Mutating a minibinder against 5-hydroxyisourate hydrolase

A serine ends the chain of 5-hydroxyisourate hydrolase, offering a partner both its hydroxyl and its terminal backbone atoms for hydrogen bonding. It belongs to a site made of strands and loops, the target here for a 65-residue minibinder with two helices.

The target sequence is: MNDLRSPITTHVLDTALGCPAAGVPVTLYSVSGVDLDAGEPTWELLGKGTTNADGRVTDLIKPGSLSAGVHRIRFDTAVYFEQVETPEFFYPWAEIVFLVSETSAHYHVPLLLNPFGYSTYRGS

The starting binder sequence is: HMTVAQHERGFVLGMAYLSSKLREALEEGDSEEAREDAREVRKAAEVLIELFRADAAAARRREQQ

Modelled complex:
């Protein structure tokens, strides 16, 4: 196990330009409780980053800090599209909710992004 | 909406990028990290192919109008 990197990582590929998407703001949360009045989860901010020149964020949270439970990763895709001067886009941001069941595992949650679509999958 | 040409360019360039990532993984040697990197490239390529099929077909229909 490589203990020098965040246990949760991402990689953003711009599938319209065919390149890594640099400069995408990424925010990671975990569920900290439930708002009984609203019937909705409450979210704790765990970490933030911005994708580097290779489209990666590798330092969202510290090694060894992973807790089990529901997590949410947010990509501020409008910031990116405006940065690369995309004339029209559909997604101001994208959020992916995923389950962490093994705190010793690594979770890679990539985003394949174009102005009118995105896909994600559990990477390696 | 993106044109057929934009989808085609993005697909070709995206596949070229993933090919370079595969080459890097193969240069890491025979380790679990290298195999993990190669699996990631394969998964990304499969998703890119499916996105291209769907999006290019839709764009082609629009351009025929």
């Amino acid at each position: 196990m490589n203990d020098l990197r965040s246990p949760i990582t991402t990689h953003v590929l711009d599938t319209a330009l065919g390149c890594p998407a640099a400069g995408v703001p990424v925010t990671l949360y975990s569920v900290s409780g439930v708002d009984l009045d609203a019937g909705e989860p409450t979210w704790e901010l765990l970490g933030k980053g911005t994708t580097n020149a290779d489209g990666r964020v590798t330092d969202l949270i510290k090694p060894g800090s992973l807790s089990a439970g529901v997590h949410r990763i947010r990509f501020d895709t409008a910031v990116y599209f405006e940065q690369v001067e995309t004339p029209e886009f559909f997604y101001p941001w994208a959020e992916i909710v995923f389950l962490v069941s093994e705190t010793s595992a690594h979770y890679h949650v990539p985003l394949l992004l174009n102005p009118f679509g995105y896909s994600t999958y559990r990477g390696s | 909406h993106m044109t057929v040409a934009q989808h085609e360019r993005g697909f070709v360039l995206g596949m070229a990028y993933l090919s370079s990532k595969l080459r890097e993984a193969l240069e890491e040697g025979d380790s679990e990290e290298a195999r993990e990197d190669a699996r990631e490239v394969r998964k990304a390529a499969e998703v890119l192919i499916e996105l291209f099929r769907a999006d290019a077909a839709a764009a082609r229909r629009r351009e025929q109008q």

Every structure and change in binding described here is a computational prediction, not an experimental observation. Each round mutates the template, meaning the best design so far, and is judged against it.

Round 1. Following M2V in the binder's opening loop and R39Y in helix 2, predicted binding to the target is reduced. The pair shortens a flexible hydrophobic side chain and trades a positive charge for an aromatic ring. Neither the start nor the variant can be placed reliably on the target, so contacts cannot explain the loss.

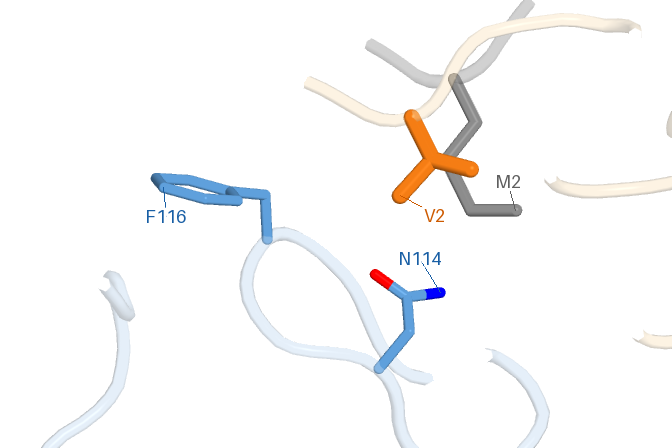
M2V near target Asn114 and Phe116, with the old binder laid onto the new pose, the old side chain in gray, the new one in orange and target residues in blue. Throughout, dashed lines are the polar contacts of just the one model drawn; only those that persist from model to model count as bonds in the text.

Round 2. Carrying V47L in helix 2, the binder is predicted to bind worse than the template. Leucine generally suits a helix better than valine, but that is evidently not enough here. With the docking uncertain, there is no telling whether its extra carbon gets in the way.

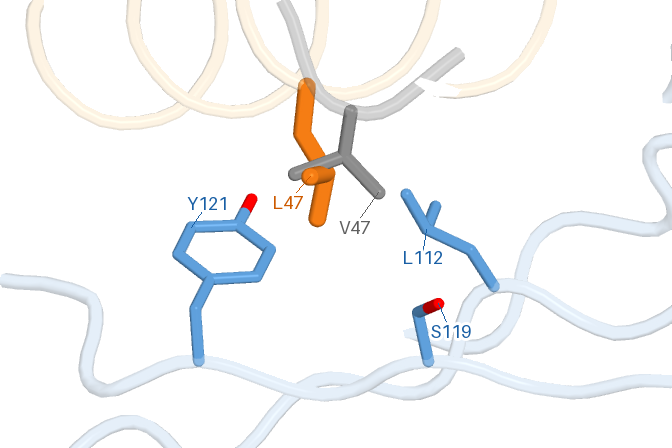
V47L with target Leu112, Ser119 and Tyr121.

Round 3. The mutation under evaluation is E40N in helix 2, and the result is modelled as a looser binder than the template. Asparagine is shorter than glutamate, uncharged and less at home in a helix. Any of these could matter, and there is no dependable pose to decide among them.

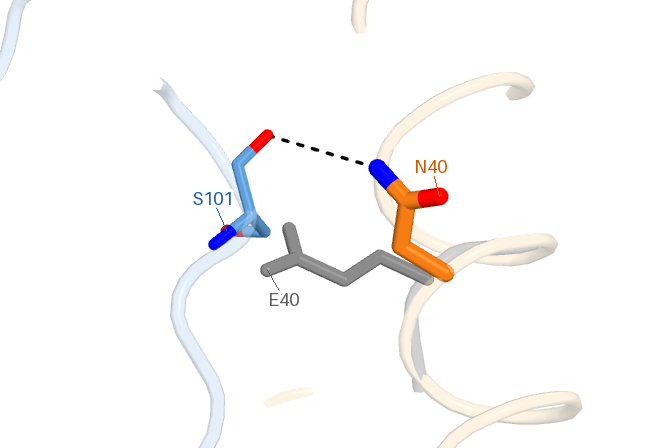
E40N and target Ser101, with the old binder laid onto the new pose.

Round 4. Following L51Y, further along helix 2, computed binding is reduced. A larger, hydroxyl-bearing ring replaces an aliphatic side chain. Bulk may be unwelcome here, although no trustworthy contacts back that inference.

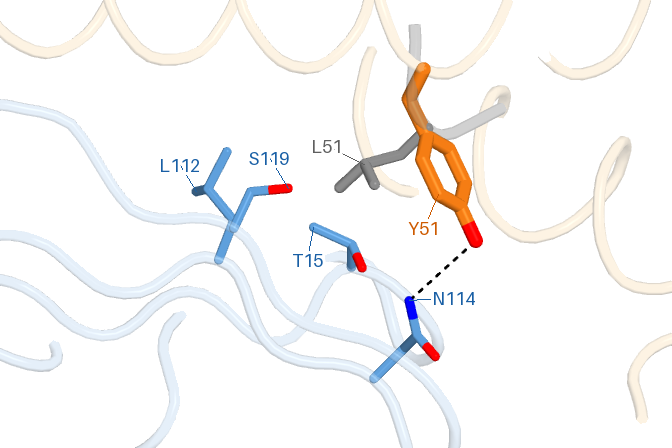
L51Y with target Thr15, Leu112, Asn114 and Ser119.

Round 5. Carrying E36L and V47M, both in helix 2, the binder is expected to bind worse than the template. One mutation removes a negative charge and the other lengthens a hydrophobic side chain. The binding geometry is unresolved, and their effects cannot be separated.

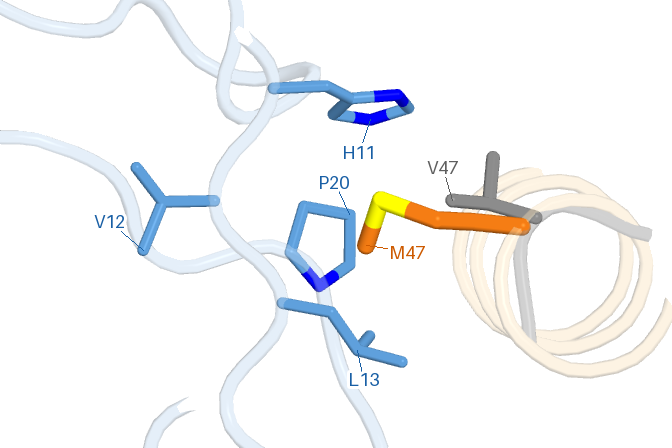
V47M near target His11, Val12, Leu13 and Pro20, with the old binder laid onto the new pose.

Round 6. Here the mutation is L13T in the binder's helix 1, and it gives a looser predicted binder than the template. Threonine branches close to the backbone, which tends to destabilize helices, and offers less hydrophobic surface. Without a settled pose, both are only possible explanations.

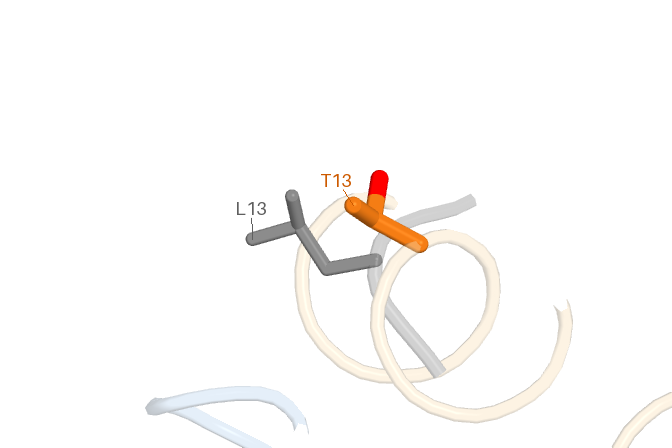
L13T, with the old binder laid onto the new pose and no target residue near enough to draw.

Round 7. Following H1I at the binder's amino terminus and K21Y in helix 1, modelled binding is reduced. Both make the surface more hydrophobic, and the second removes a positive charge. The binder's placement remains too uncertain to reveal a cause.

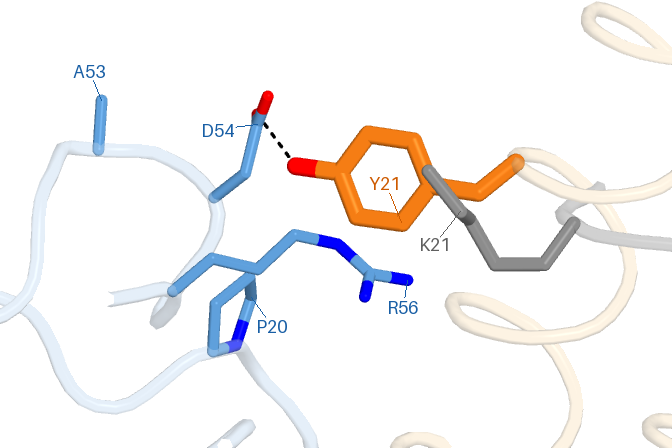
K21Y with target Pro20, Ala53, Asp54 and Arg56.

Round 8. Carrying E40L, the binder is predicted to bind worse than the template, which is still the starting design. No reliable contacts are available, but helix-friendly leucine and polar asparagine have now both lost to glutamate. This suggests that the carboxylate itself is useful at this point on helix 2.

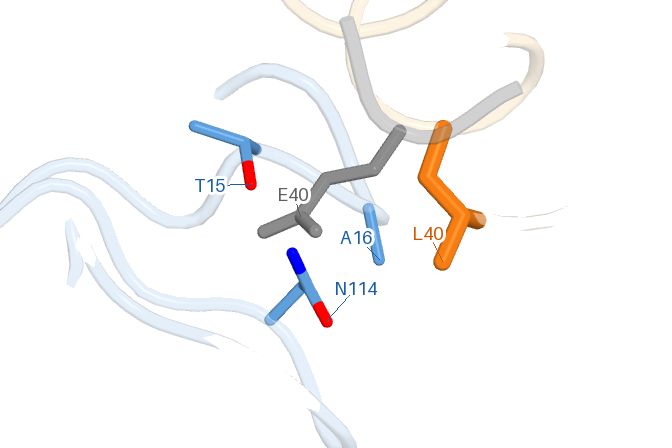
E40L near target Thr15, Ala16 and Asn114, with the old binder laid onto the new pose.

Round 9. The mutation under evaluation is K43E in helix 2, and the result is a far tighter predicted binder than the template. For the first time the complex has a well-defined arrangement. Binder Glu43 rests against target Gly123 and hydrogen-bonds to both the backbone and the side chain of the terminal Ser124. These bonds may help fix the helix against the target's tail, though the role of the old lysine is unknown. K43E is carried forward.

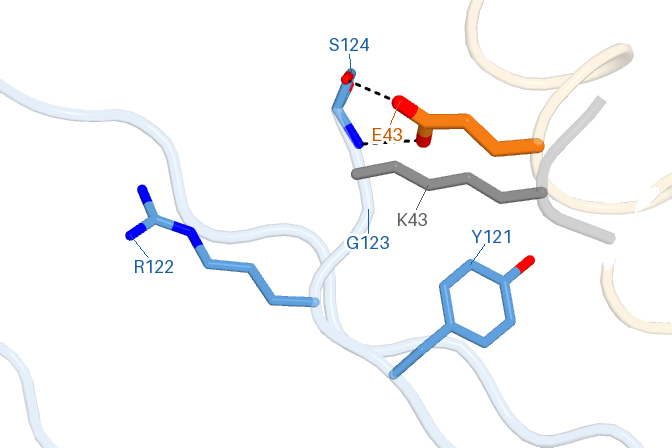
K43E with target Tyr121, Arg122, Gly123 and Ser124.

Round 10. Following V41Y in helix 2, predicted binding is enhanced. Binder Val41 has no lasting contact with the target, whereas Tyr41 lies against target His11 and Arg56 and hydrogen-bonds to the arginine. The ring's reach and polar tip plausibly account for the gain. Elsewhere, binder Glu33 now leans on target Arg5, binder Asp37 forms a salt bridge with that same arginine, and binder Arg39 bonds to the backbone of target Ser124. Binder Glu40 loses its hydrogen bond to target His108. V41Y joins the template.

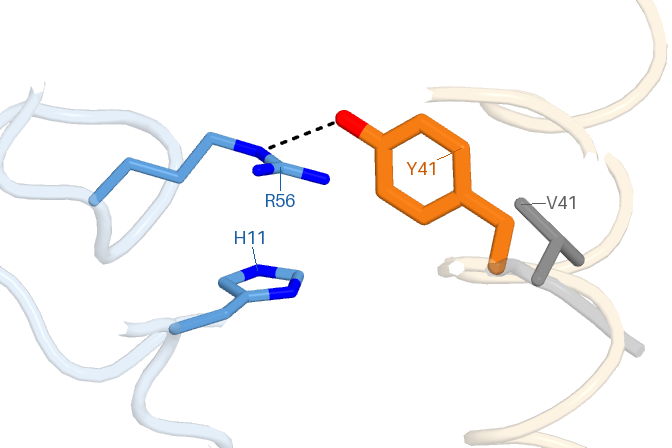
V41Y with target His11 and Arg56.

Round 11. Carrying L13E, the binder is expected to bind much like the template. Leucine and glutamate both sit against target Gly18, so this helix 1 contact seems to accept either a hydrophobic or a charged tip. Both suit a helix better than the threonine tried earlier. The template keeps its leucine.

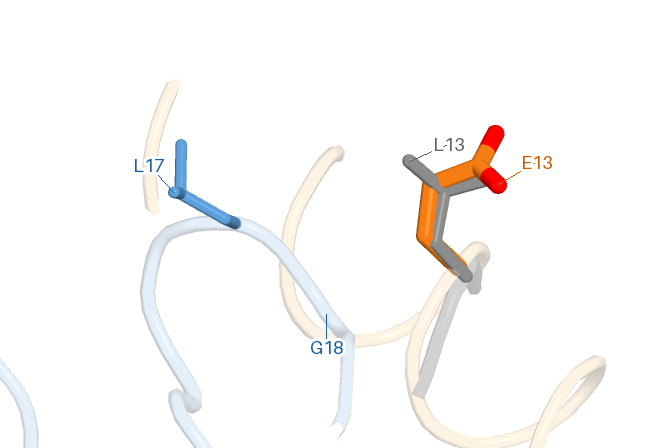
L13E with target Leu17 and Gly18.

Round 12. This round evaluates Y17H in helix 1 with Y41E in helix 2, and the result is modelled as a far looser binder than the template. In the template, Tyr17 nestles against target His11, Leu13 and Pro20, with hydrogen bonds to His11 and the backbone of Asp54, while binder Tyr41 covers target His11 and Arg56. The variant no longer docks convincingly. Losing two large rings around one histidine probably hollows out the interface, but neither mutation can be singled out.

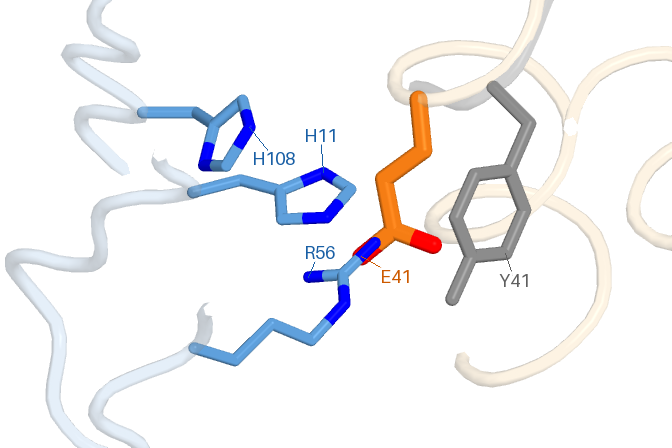
Y41E near target His11, Arg56 and His108, with the variant laid onto the earlier design's pose.

Round 13. Following E33Q in helix 2, computed binding is essentially unaltered. Binder Glu33 touches target Arg5, whereas Gln33 hydrogen-bonds to target Asn2. The salt bridge from binder Asp37 to target Arg5 disappears, as does the bond from binder Arg39 to target Ser124. These contacts may be worth little, or the new bond may offset them. The template stays as it is.

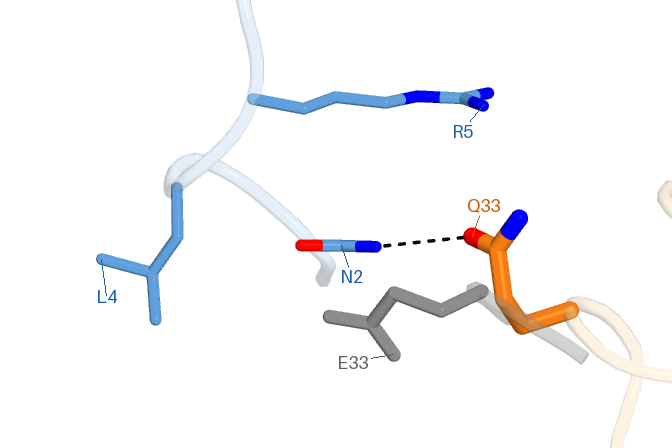
E33Q with target Asn2, Leu4 and Arg5.

Round 14. Carrying F11Y in helix 1, the binder is predicted to bind worse than the template. Either ring only grazes target Thr15, so the contacts do not explain why one added hydroxyl is costly. Binder Phe11 is retained.

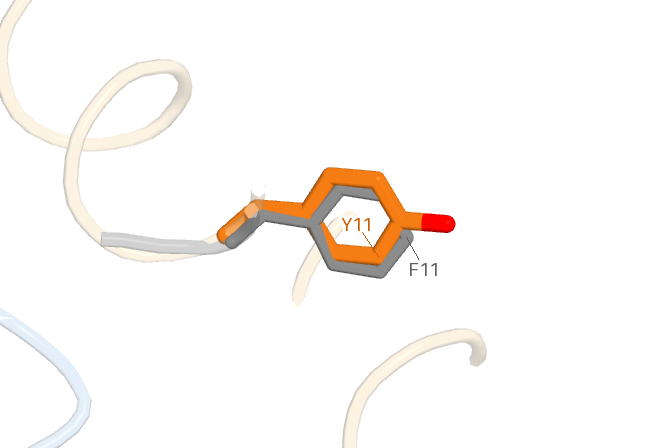
F11Y, with no target residue near enough to draw.

Round 15. Under evaluation are G10T and K21R, both in helix 1, and they give a far looser predicted binder than the template. Binder Gly10 skims the target loop from Thr15 to Gly18, and binder Lys21 forms a salt bridge with target Asp54. The variant has no dependable placement. Since arginine keeps the positive charge, crowding of the loop by threonine is a tempting explanation, but neither mutation is tested alone. Both are dropped.

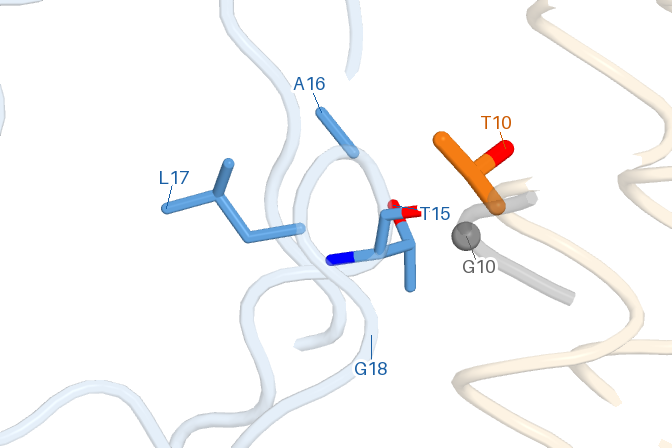
G10T with target Thr15, Ala16, Leu17 and Gly18.

Round 16. Following A44M and L51V in helix 2, modelled binding is enhanced. Binder Ala44 makes a backbone hydrogen bond to target Tyr121, while Met44 instead reaches target His11, Leu13 and Leu112, a largely hydrophobic patch that suits a flexible nonpolar chain. Binder Leu51 presses on target Leu112 and Ser119, which Val51 only brushes. Binder Glu40 also gains hydrogen bonds to target His11 and His108. In exchange, binder Tyr17 and Glu33 stop packing against target His11 and Arg5, respectively, and binder Arg39 loses its bond to the backbone of target Ser124. Filling the patch may drive the gain, but the smaller valine could also let the helix settle. Both mutations enter the template.

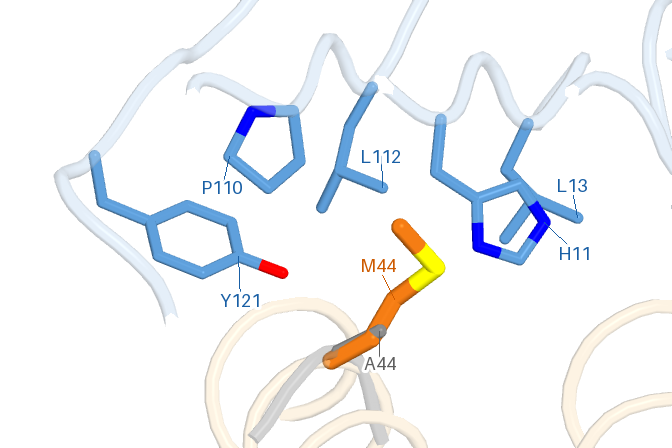
A44M with target His11, Leu13, Pro110, Leu112 and Tyr121.

Round 17. Carrying E36H and E43R in helix 2, the binder is expected to bind about as well as the template. Binder His36 gives up glutamate's salt bridge with target Arg5 and rests on target Ser124. Binder Arg43 lies against target Tyr121 instead of bonding to Ser124, and binder Tyr17 again packs against target His11. The new packing may compensate for the lost polar contacts. Because arginine is tolerated in this pair, the gain in round 9 cannot simply be read as a need for negative charge. The template is unchanged.

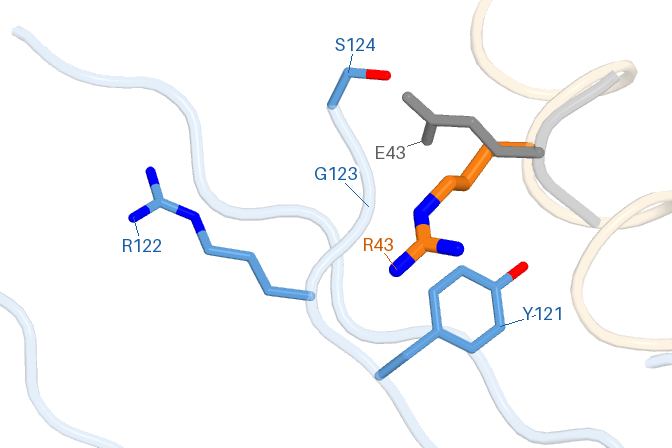
E43R with target Tyr121, Arg122, Gly123 and Ser124.

The best design overall comes from round 16 and carries V41Y, K43E, A44M and L51V. It is predicted to bind far better than the start, with a confidently modelled interface.

Its sequence is: HMTVAQHERGFVLGMAYLSSKLREALEEGDSEEAREDAREYREMAEVLIEVFRADAAAARRREQQ

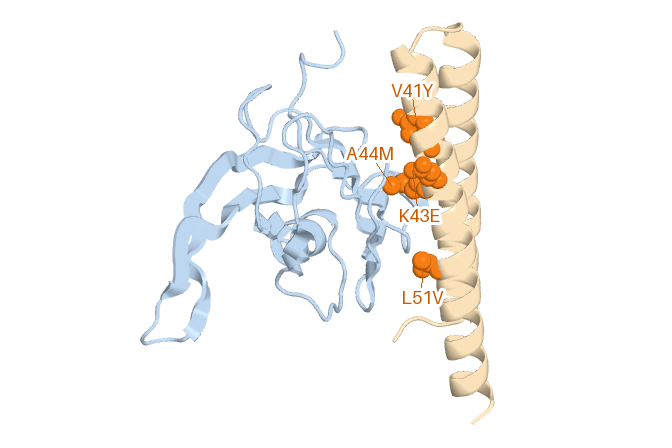
The whole final complex, with the target in pale blue, the binder in pale orange and side chains that differ from the start as orange spheres.

The predictions favor a binder that surrounds target His11 with aromatic, hydrophobic and hydrogen-bonding side chains. That means tyrosines at binder positions 17 and 41, which between them also engage target Leu13, Pro20, Asp54 and Arg56. It also means glutamate at 40, bonding to target His11 and His108 and pairing with Arg56. Methionine at 44, introduced with a small valine at 51, covers target Leu13 and Leu112, while valine at 47 meets target Leu112 and Tyr121.

Around this core, the predictions favor glutamate over lysine at binder position 43, facing the terminal serine, although arginine does about as well when accompanied by histidine at 36. On helix 1 they support keeping tiny Gly10, nonpolar Phe11 and the Lys21 that pairs with target Asp54. Binder positions 13 and 33 have some latitude, accepting glutamate and glutamine, respectively.

The changes most worth avoiding are the pairs Y17H with Y41E and G10T with K21R. Uncharged replacements at binder position 40, threonine at 13 and larger side chains at 47 or 51 are also disfavored, though that evidence comes from designs whose placement on the target is uncertain.